Engineer: The target is a DUF3783 domain-containing protein from Thermotogota.

Target sequence: MGSENPLVLYYTESEEEKRIVEEFFINYETIDCTGLEEKKLDSIISGEIEKASHKKWSSNHYSFMIFHKMESKEILEILKHIRQVSKSEWIFATTTENNLNWVLKDLLKELIEEHRNMHNIR

Starting nanobody sequence: QVQLVESGGGLVQAGGSLRLSCAASGFTDSGLLMAWFRRAPGKEREFVAAIDANDDSAFYTDSVKGRFTISRDHAKNTVSLQMNSLRPEDTAVYYCATIGKLLLQSYWGQGTRVTVSA

Structure prediction before any mutation:
Amino acid sequence: MGSENPLVLYYTESEEEKRIVEEFFINYETIDCTGLEEKKLDSIISGEIEKASHKKWSSNHYSFMIFHKMESKEILEILKHIRQVSKSEWIFATTTENNLNWVLKDLLKELIEEHRNMHNIR
Amino acid sequence: QVQLVESGGGLVQAGGSLRLSCAASGFTDSGLLMAWFRRAPGKEREFVAAIDANDDSAFYTDSVKGRFTISRDHAKNTVSLQMNSLRPEDTAVYYCATIGKLLLQSYWGQGTRVTVSA
Repeated sequence: MGSENPLVLYYTESEEEKRIVEEFFINYETIDCTGLEEKKLDSIISGEIEKASHKKWSSNHYSFMIFHKMESKEILEILKHIRQVSKSEWIFATTTENNLNWVLKDLLKELIEEHRNMHNIR
Repeated sequence: QVQLVESGGGLVQAGGSLRLSCAASGFTDSGLLMAWFRRAPGKEREFVAAIDANDDSAFYTDSVKGRFTISRDHAKNTVSLQMNSLRPEDTAVYYCATIGKLLLQSYWGQGTRVTVSA
């Protein structure tokens, strides 16, 4: 089980952004969360990655990257680089003790709401 | 609402010291890190120092290592930057920043001006 290593969970509906992520993170442990929307975050991290046969949820063009057990210095460097090479609007987050118990789609919905509040209301 | 308020800027001679402080309020989580950035006249904002919200480990840009010390007061929810052996090149507006943990977005203060005279 690789749960003690830093892990990058990502979710994107864009094939171009998916290739960018795969190229940049070639030396990282990653999980493509497409098809895992109904699973709990801790279950995904522990390796329960069997994908659903049909899509039930859409991210409305938002893409997501969630860092698990990654040091803050490394996260900061990753944010800087991704913002330089990607033209898409990525929403970045970390795992927390609280959010590990959430179903992925509920976490992504919460992240979208927080993102909109910071950019659309203000 | 997240608010960051910097203080402690001023005019100081080269070789002198200043201590900057940043009071943070309005957070619903502990954040990922708290940081100082600076913008010198005519230049882009650059990273100075950061402190991890969980284990208080600190990291610095090379030009300030050994001269600047970042620290955090958990009880007051403040972060400080002790700046020693100041050089004219350290002249800048210094900004306190934090990055939220649930949403990794930057929050910024209004800045405090530091001027280091030769």

All structures and binding outcomes here are computed predictions, not measurements.

The first trial is D55→T, numbering sequentially along each chain. The binder's D55, in CDR2, has no steady contact with the target. Does the binder become less sticky?

Analyst: No, it is predicted to become stickier, so this variant becomes the reference, the best design so far. T55 makes no steady contact either, but the binder's L102 gains a backbone-to-backbone hydrogen bond with target T94. Any effect is probably indirect, since local contacts don't explain it.

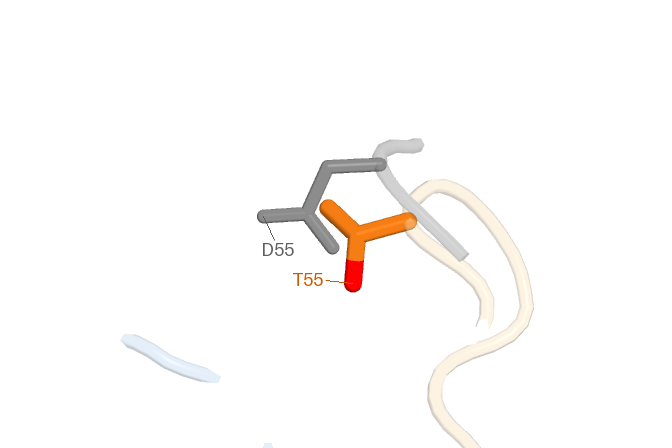
D55→T has no target residue near enough to draw; close-ups show the old side chain in gray, the new in orange and target residues in blue. These views use one predicted model apiece and draw its polar contacts as dashes; the text goes by what most predictions agree on, which may be fewer bonds.

Engineer: That L102, in CDR3, also rests against target L111. If I introduce L102→F, does binding go down?

Analyst: No, predicted binding holds about steady, and the reference keeps leucine. F102 retains the backbone bond and touches target L107 and E110 as well as L111. The larger ring reaches more of that helix, but wider contact brings no clear gain here.

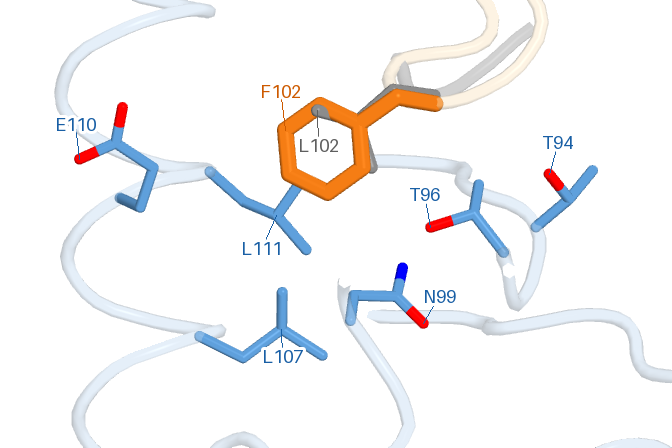
L102→F is shown with target T94, T96, N99, L107, E110 and L111.

Engineer: The binder's L33, in CDR1, touches target S72 and L76, while its F59, in CDR2, touches target K73 and L76. Should I worry that L33→T with F59→A might wreck binding?

Analyst: Yes, binding is predicted to worsen, and neither is kept. The variant cannot be placed reliably on the target, so its contacts are unknown. Both substitutions shrink hydrophobic side chains around target L76, which may loosen the grip on that helix, though their effects can't be separated.

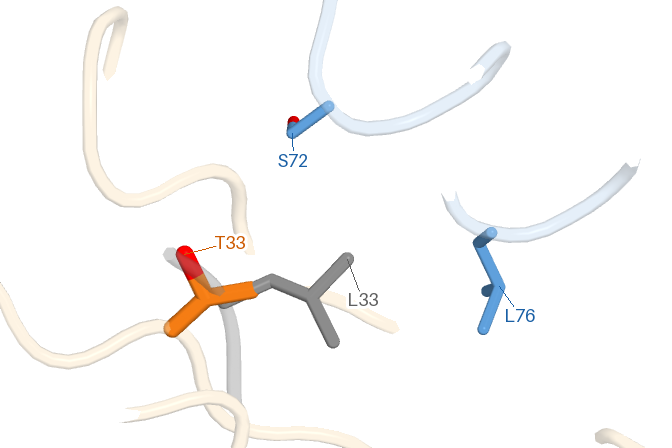
L33→T is shown with target S72 and L76, with the variant laid onto the reference's pose.

Engineer: In CDR3, L103 lies against target E114. What is your verdict on L103→R: a help, a hindrance or neither?

Analyst: A predicted hindrance, so leucine stays. No dependable binding arrangement emerges. Arginine might look like a natural partner for glutamate, but leucine may be using the nonpolar stem of E114, where a charged group would be costly to bury.

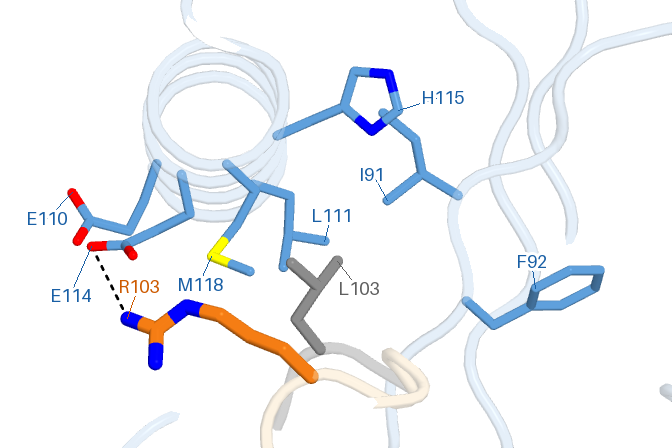
L103→R is shown among target I91, F92, L111, E114, H115 and M118.

Engineer: Next along CDR3, L104 nestles against target F67, F92, A93 and T94, and its backbone hydrogen-bonds to that of F92. Where does L104→Y land relative to the reference?

Analyst: Below it in predicted binding, so it is dropped. The binder's placement becomes uncertain. With its backbone paired to a target strand, this residue probably has little freedom to make room for a bulky ring with a polar tip.

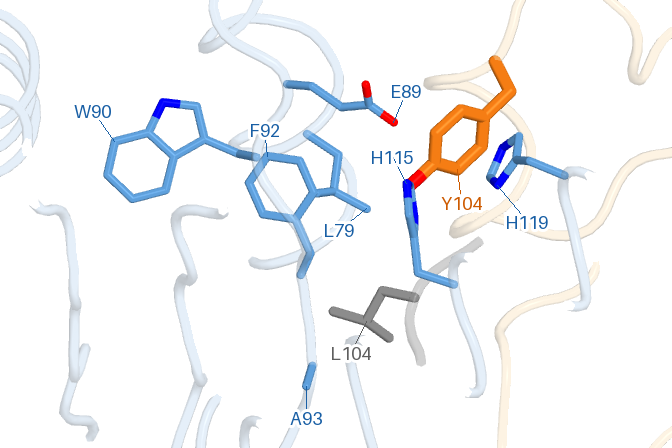
L104→Y is overlaid on the reference's pose near target L79, W90, F92, A93 and H115.

Engineer: Now L102→F comes with S106→A, both in CDR3. L102 touches target L111 and bonds to the T94 backbone, while S106 has no steady contact. Does the pair make the binder less sticky?

Analyst: No, it is modelled as stickier, and both join the reference. F102 keeps the backbone bond and spreads over target L107, E110, L111 and E114, while A106 makes no steady contact. Since L102→F alone is about neutral, S106→A appears to matter, by itself or together with the ring, perhaps by shaping the loop.

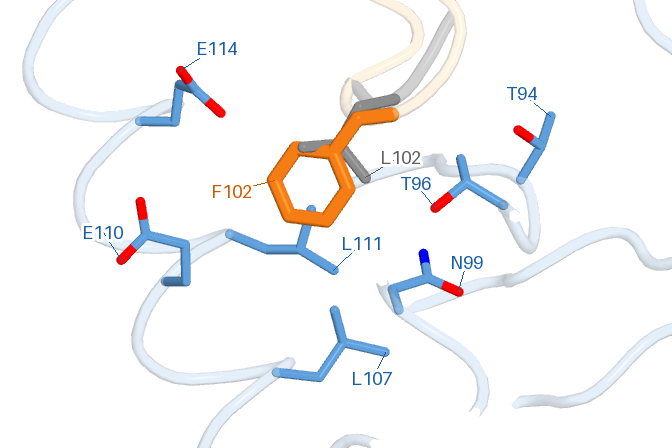
L102→F is shown with target T94, L107, E110, L111 and E114.

Engineer: The binder's L33 now touches target S72, and its L104 still meets target F67 and the strand from F92 to T94. If I introduce L33→T and L104→M, does binding go down?

Analyst: Yes, predicted binding drops sharply, and the reference stands. There is no trustworthy pose to read contacts from. Packing may suffer at both the helix and the strand, but this trial can't divide the blame.

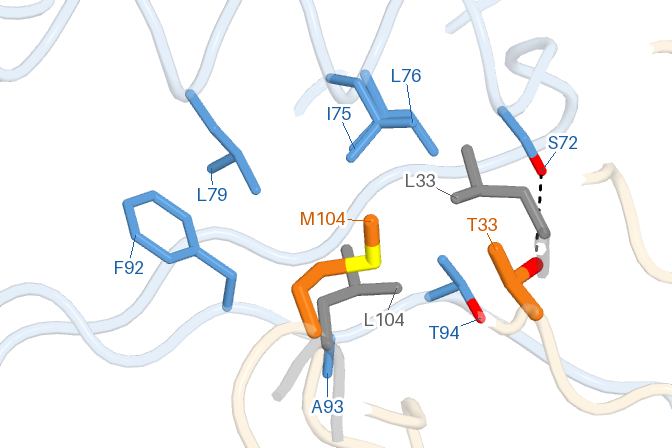
L104→M and L33→T are shown with target S72, I75, L76, L79, F92, A93 and T94.

Engineer: D52, in CDR2, hydrogen-bonds to target S72. The binder's F102 covers target L107, E110, L111 and E114 and bonds to the T94 backbone. I'm worried D52→T with F102→K might wreck binding. Should I be?

Analyst: Yes, binding is predicted to worsen greatly, so both are discarded. The binder finds no convincing position. Threonine may lose the bond to target S72, and lysine may be a poor substitute for a ring against leucines, despite the glutamates nearby. Either or both could be responsible.

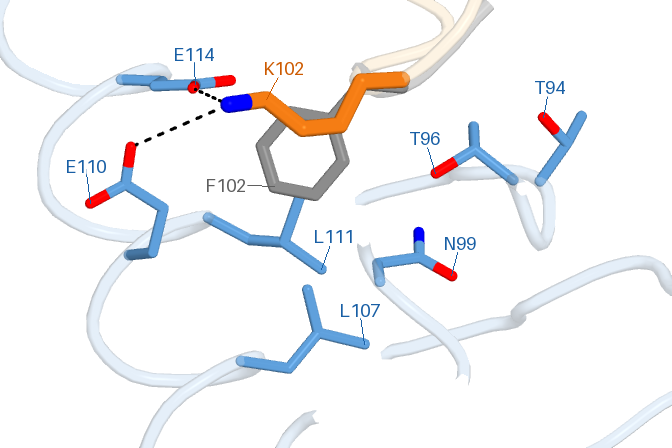
F102→K is shown with target T94, L107, E110, L111 and E114.

Engineer: Could you give me your verdict on L104→M alone, replacing the binder's leucine against target F67, F92, A93 and T94?

Analyst: A large hindrance in the prediction, and it isn't kept. M104 preserves those contacts and the backbone bond to F92, and also reaches target I75. Elsewhere, though, the binder's framework F47 loses target L76, and its F102 loses the backbone bond to target T94. The longer side chain may nudge the binder out of position.

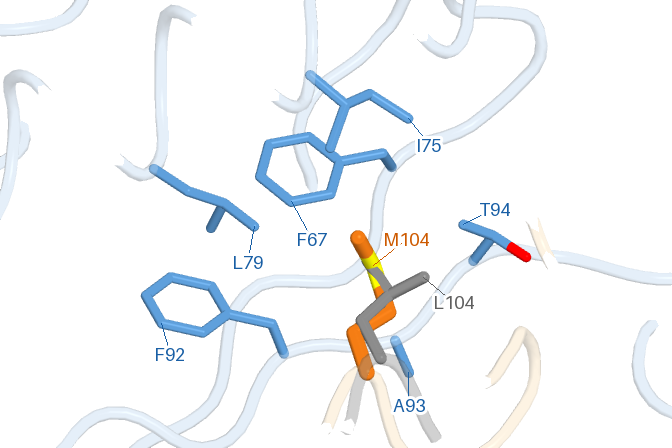
L104→M is shown with target F67, I75, L79, F92, A93 and T94.

Engineer: L104→F replaces that same leucine, and Y107→F changes a CDR3 residue resting on target M118. Where does a variant with both land relative to the reference?

Analyst: Far below it in predicted binding, so neither carries forward. Its pose is too uncertain to interpret. Crowding at binder position 104 would fit the tyrosine and methionine results, but losing the Y107 hydroxyl could also contribute.

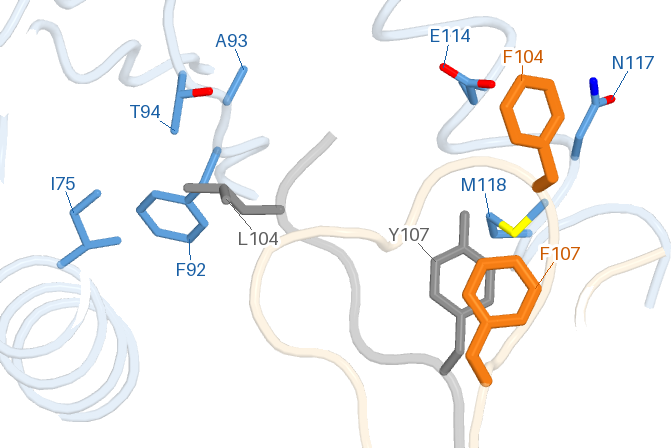
L104→F and Y107→F are overlaid on the reference's pose near target I75, F92, A93, T94, E114 and M118.

Engineer: In CDR1, neither D29 nor G31 contacts the target steadily. With D29→F and G31→L, does the binder become less sticky?

Analyst: No, it is expected to be stickier, and both enter the reference. F29 only grazes target M118, and L31 has no steady contact, so the contacts explain little. The pair might alter the loop's shape or flexibility, but neither can be credited alone.

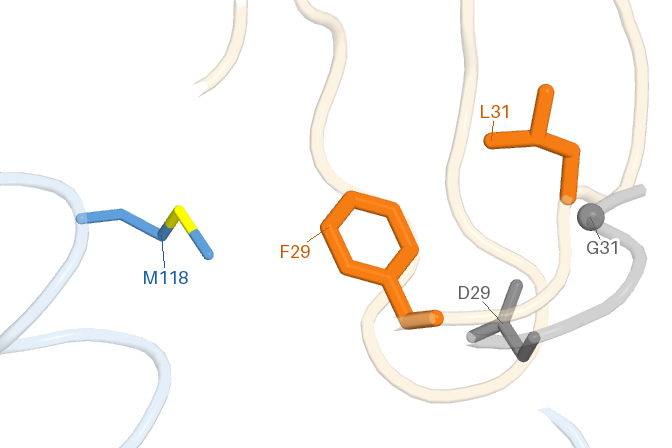
D29→F and G31→L are shown with target M118.

Engineer: The binder's L104 still sits against target F67, F92, A93 and T94. If I introduce L104→V, does binding go down?

Analyst: No, predicted binding goes up, making this the reference. V104 keeps target F92 and A93 and the backbone bond to F92, gives up F67 and T94, and picks up L79. The binder's K101 also gains a backbone-to-backbone bond with target T94. A compact, beta-branched residue suits strand geometry and may let CDR3 settle closer, consistent with the losses from larger residues here.

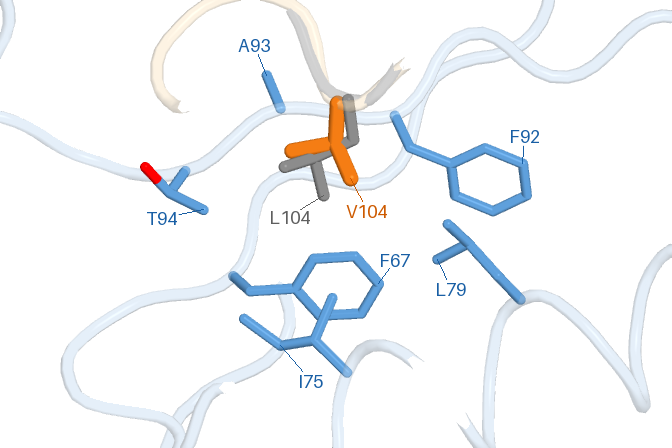
L104→V is shown with target F67, I75, L79, F92, A93 and T94.

Engineer: The binder's L103 touches target E114, and its V104 touches target L79, F92 and A93. Should I worry about L103→I together with V104→L?

Analyst: Yes, computed binding worsens, and the reference is unchanged. I103 touches target I91, L111, E114, H115 and M118, while L104 adds target F67 and T94 to valine's contacts. Undoing the favorable valine may account for the loss. Isoleucine's own effect is unclear, but its broader contact doesn't compensate.

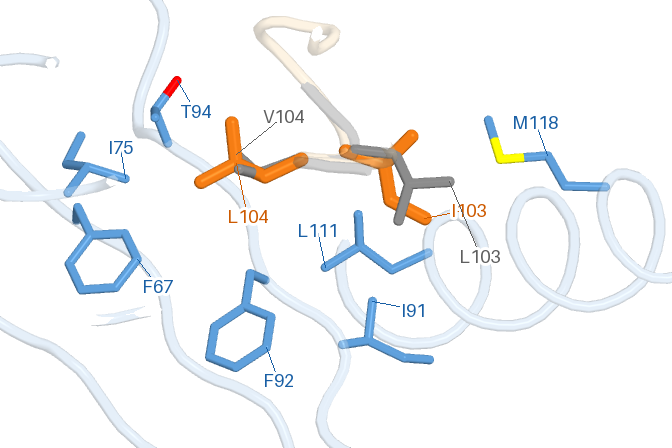
V104→L and L103→I are shown with target F67, I75, I91, F92, T94, L111 and M118.

Engineer: What is your verdict on F102→I with V104→L? The binder's F102 currently lies across target L107, E110, L111 and E114, and its V104 against target L79, F92 and A93.

Analyst: A major predicted hindrance, so neither is adopted. I102 makes a backbone bond to target T94 but loses the ring's helix contacts. L104 regains target F67 and T94 and loses L79. Uncovering the helix probably adds to the cost of giving up valine, although F102→I isn't tested alone.

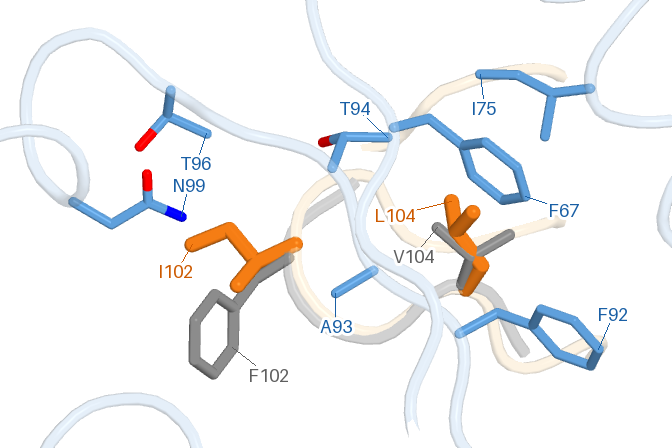
V104→L and F102→I are shown with target F67, I75, F92, A93, T94, T96 and N99.

Engineer: L103→N replaces the binder's leucine beside target E114. Where does that land relative to the reference?

Analyst: Below it in modelled binding, so leucine remains. N103 touches target L111 and E114, and the binder's F102 reaches target N99, but its K101 loses the backbone-to-backbone bond with target T94. Taken with the arginine result, this suggests that polar side chains suit the position poorly.

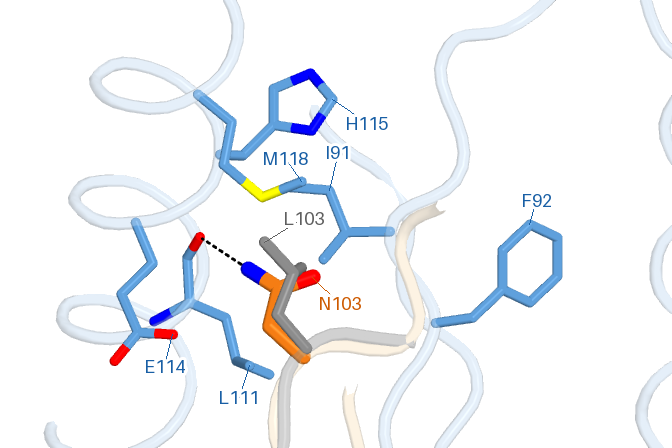
L103→N is shown with target I91, F92, L111, E114, H115 and M118.

Engineer: The binder's F59 leans on target K73 and L76, and its V104 on target L79, F92 and A93. With F59→L and V104→D, does it become less sticky?

Analyst: Yes, it is predicted to be far less sticky, and both are dropped. No reliable complex emerges. Aspartate would put a charge in a hydrophobic spot, a plausible cause, though losing the F59 ring may hurt too.

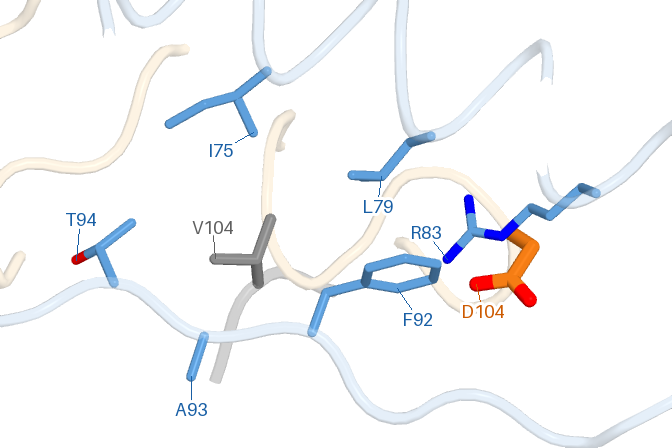
V104→D is overlaid on the reference's pose near target I75, L79, R83, F92, A93 and T94.

Engineer: Which design is best overall?

Analyst: The one carrying D29→F, G31→L, D55→T, L102→F, L104→V and S106→A. It is predicted to bind far better than the start, with a confidently modelled interface.

Final sequence: QVQLVESGGGLVQAGGSLRLSCAASGFTFSLLLMAWFRRAPGKEREFVAAIDANTDSAFYTDSVKGRFTISRDHAKNTVSLQMNSLRPEDTAVYYCATIGKFLVQAYWGQGTRVTVSA

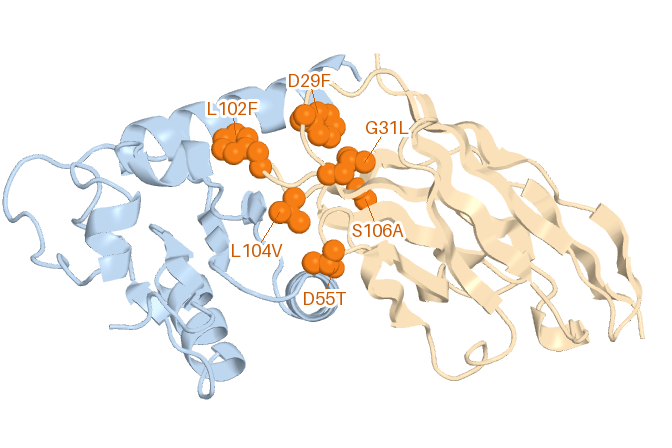
The final complex shows the target in pale blue, the binder in pale orange and side chains that differ from the start as orange spheres.

Engineer: What does this target want from a binder?

Analyst: The predictions favor a CDR3 whose backbone pairs with the target's strand, binder K101 with target T94 and binder V104 with target F92. They favor compact, hydrophobic valine at 104 and leucine at 103. Phenylalanine at 102, accompanied by alanine at 106, covers the target helix around L111, while binder Q105 and Y107 rest on target M118.

On the target helix bearing S72 and L76, the favored design keeps the binder's hydrophobic L32, L33, F47 and F59, plus the hydrogen bond from its D52, though none is tested singly. It also keeps T55 and the F29 and L31 pair, whose predicted benefits come with little or no direct contact.

The predictions argue against long or aromatic side chains at 104 and polar ones at 103. Paired substitutions suggest, less firmly, avoiding a charge at 104, lysine or isoleucine at 102, and smaller residues at 33 and 59. A side chain that touches more of the target does not necessarily improve predicted binding.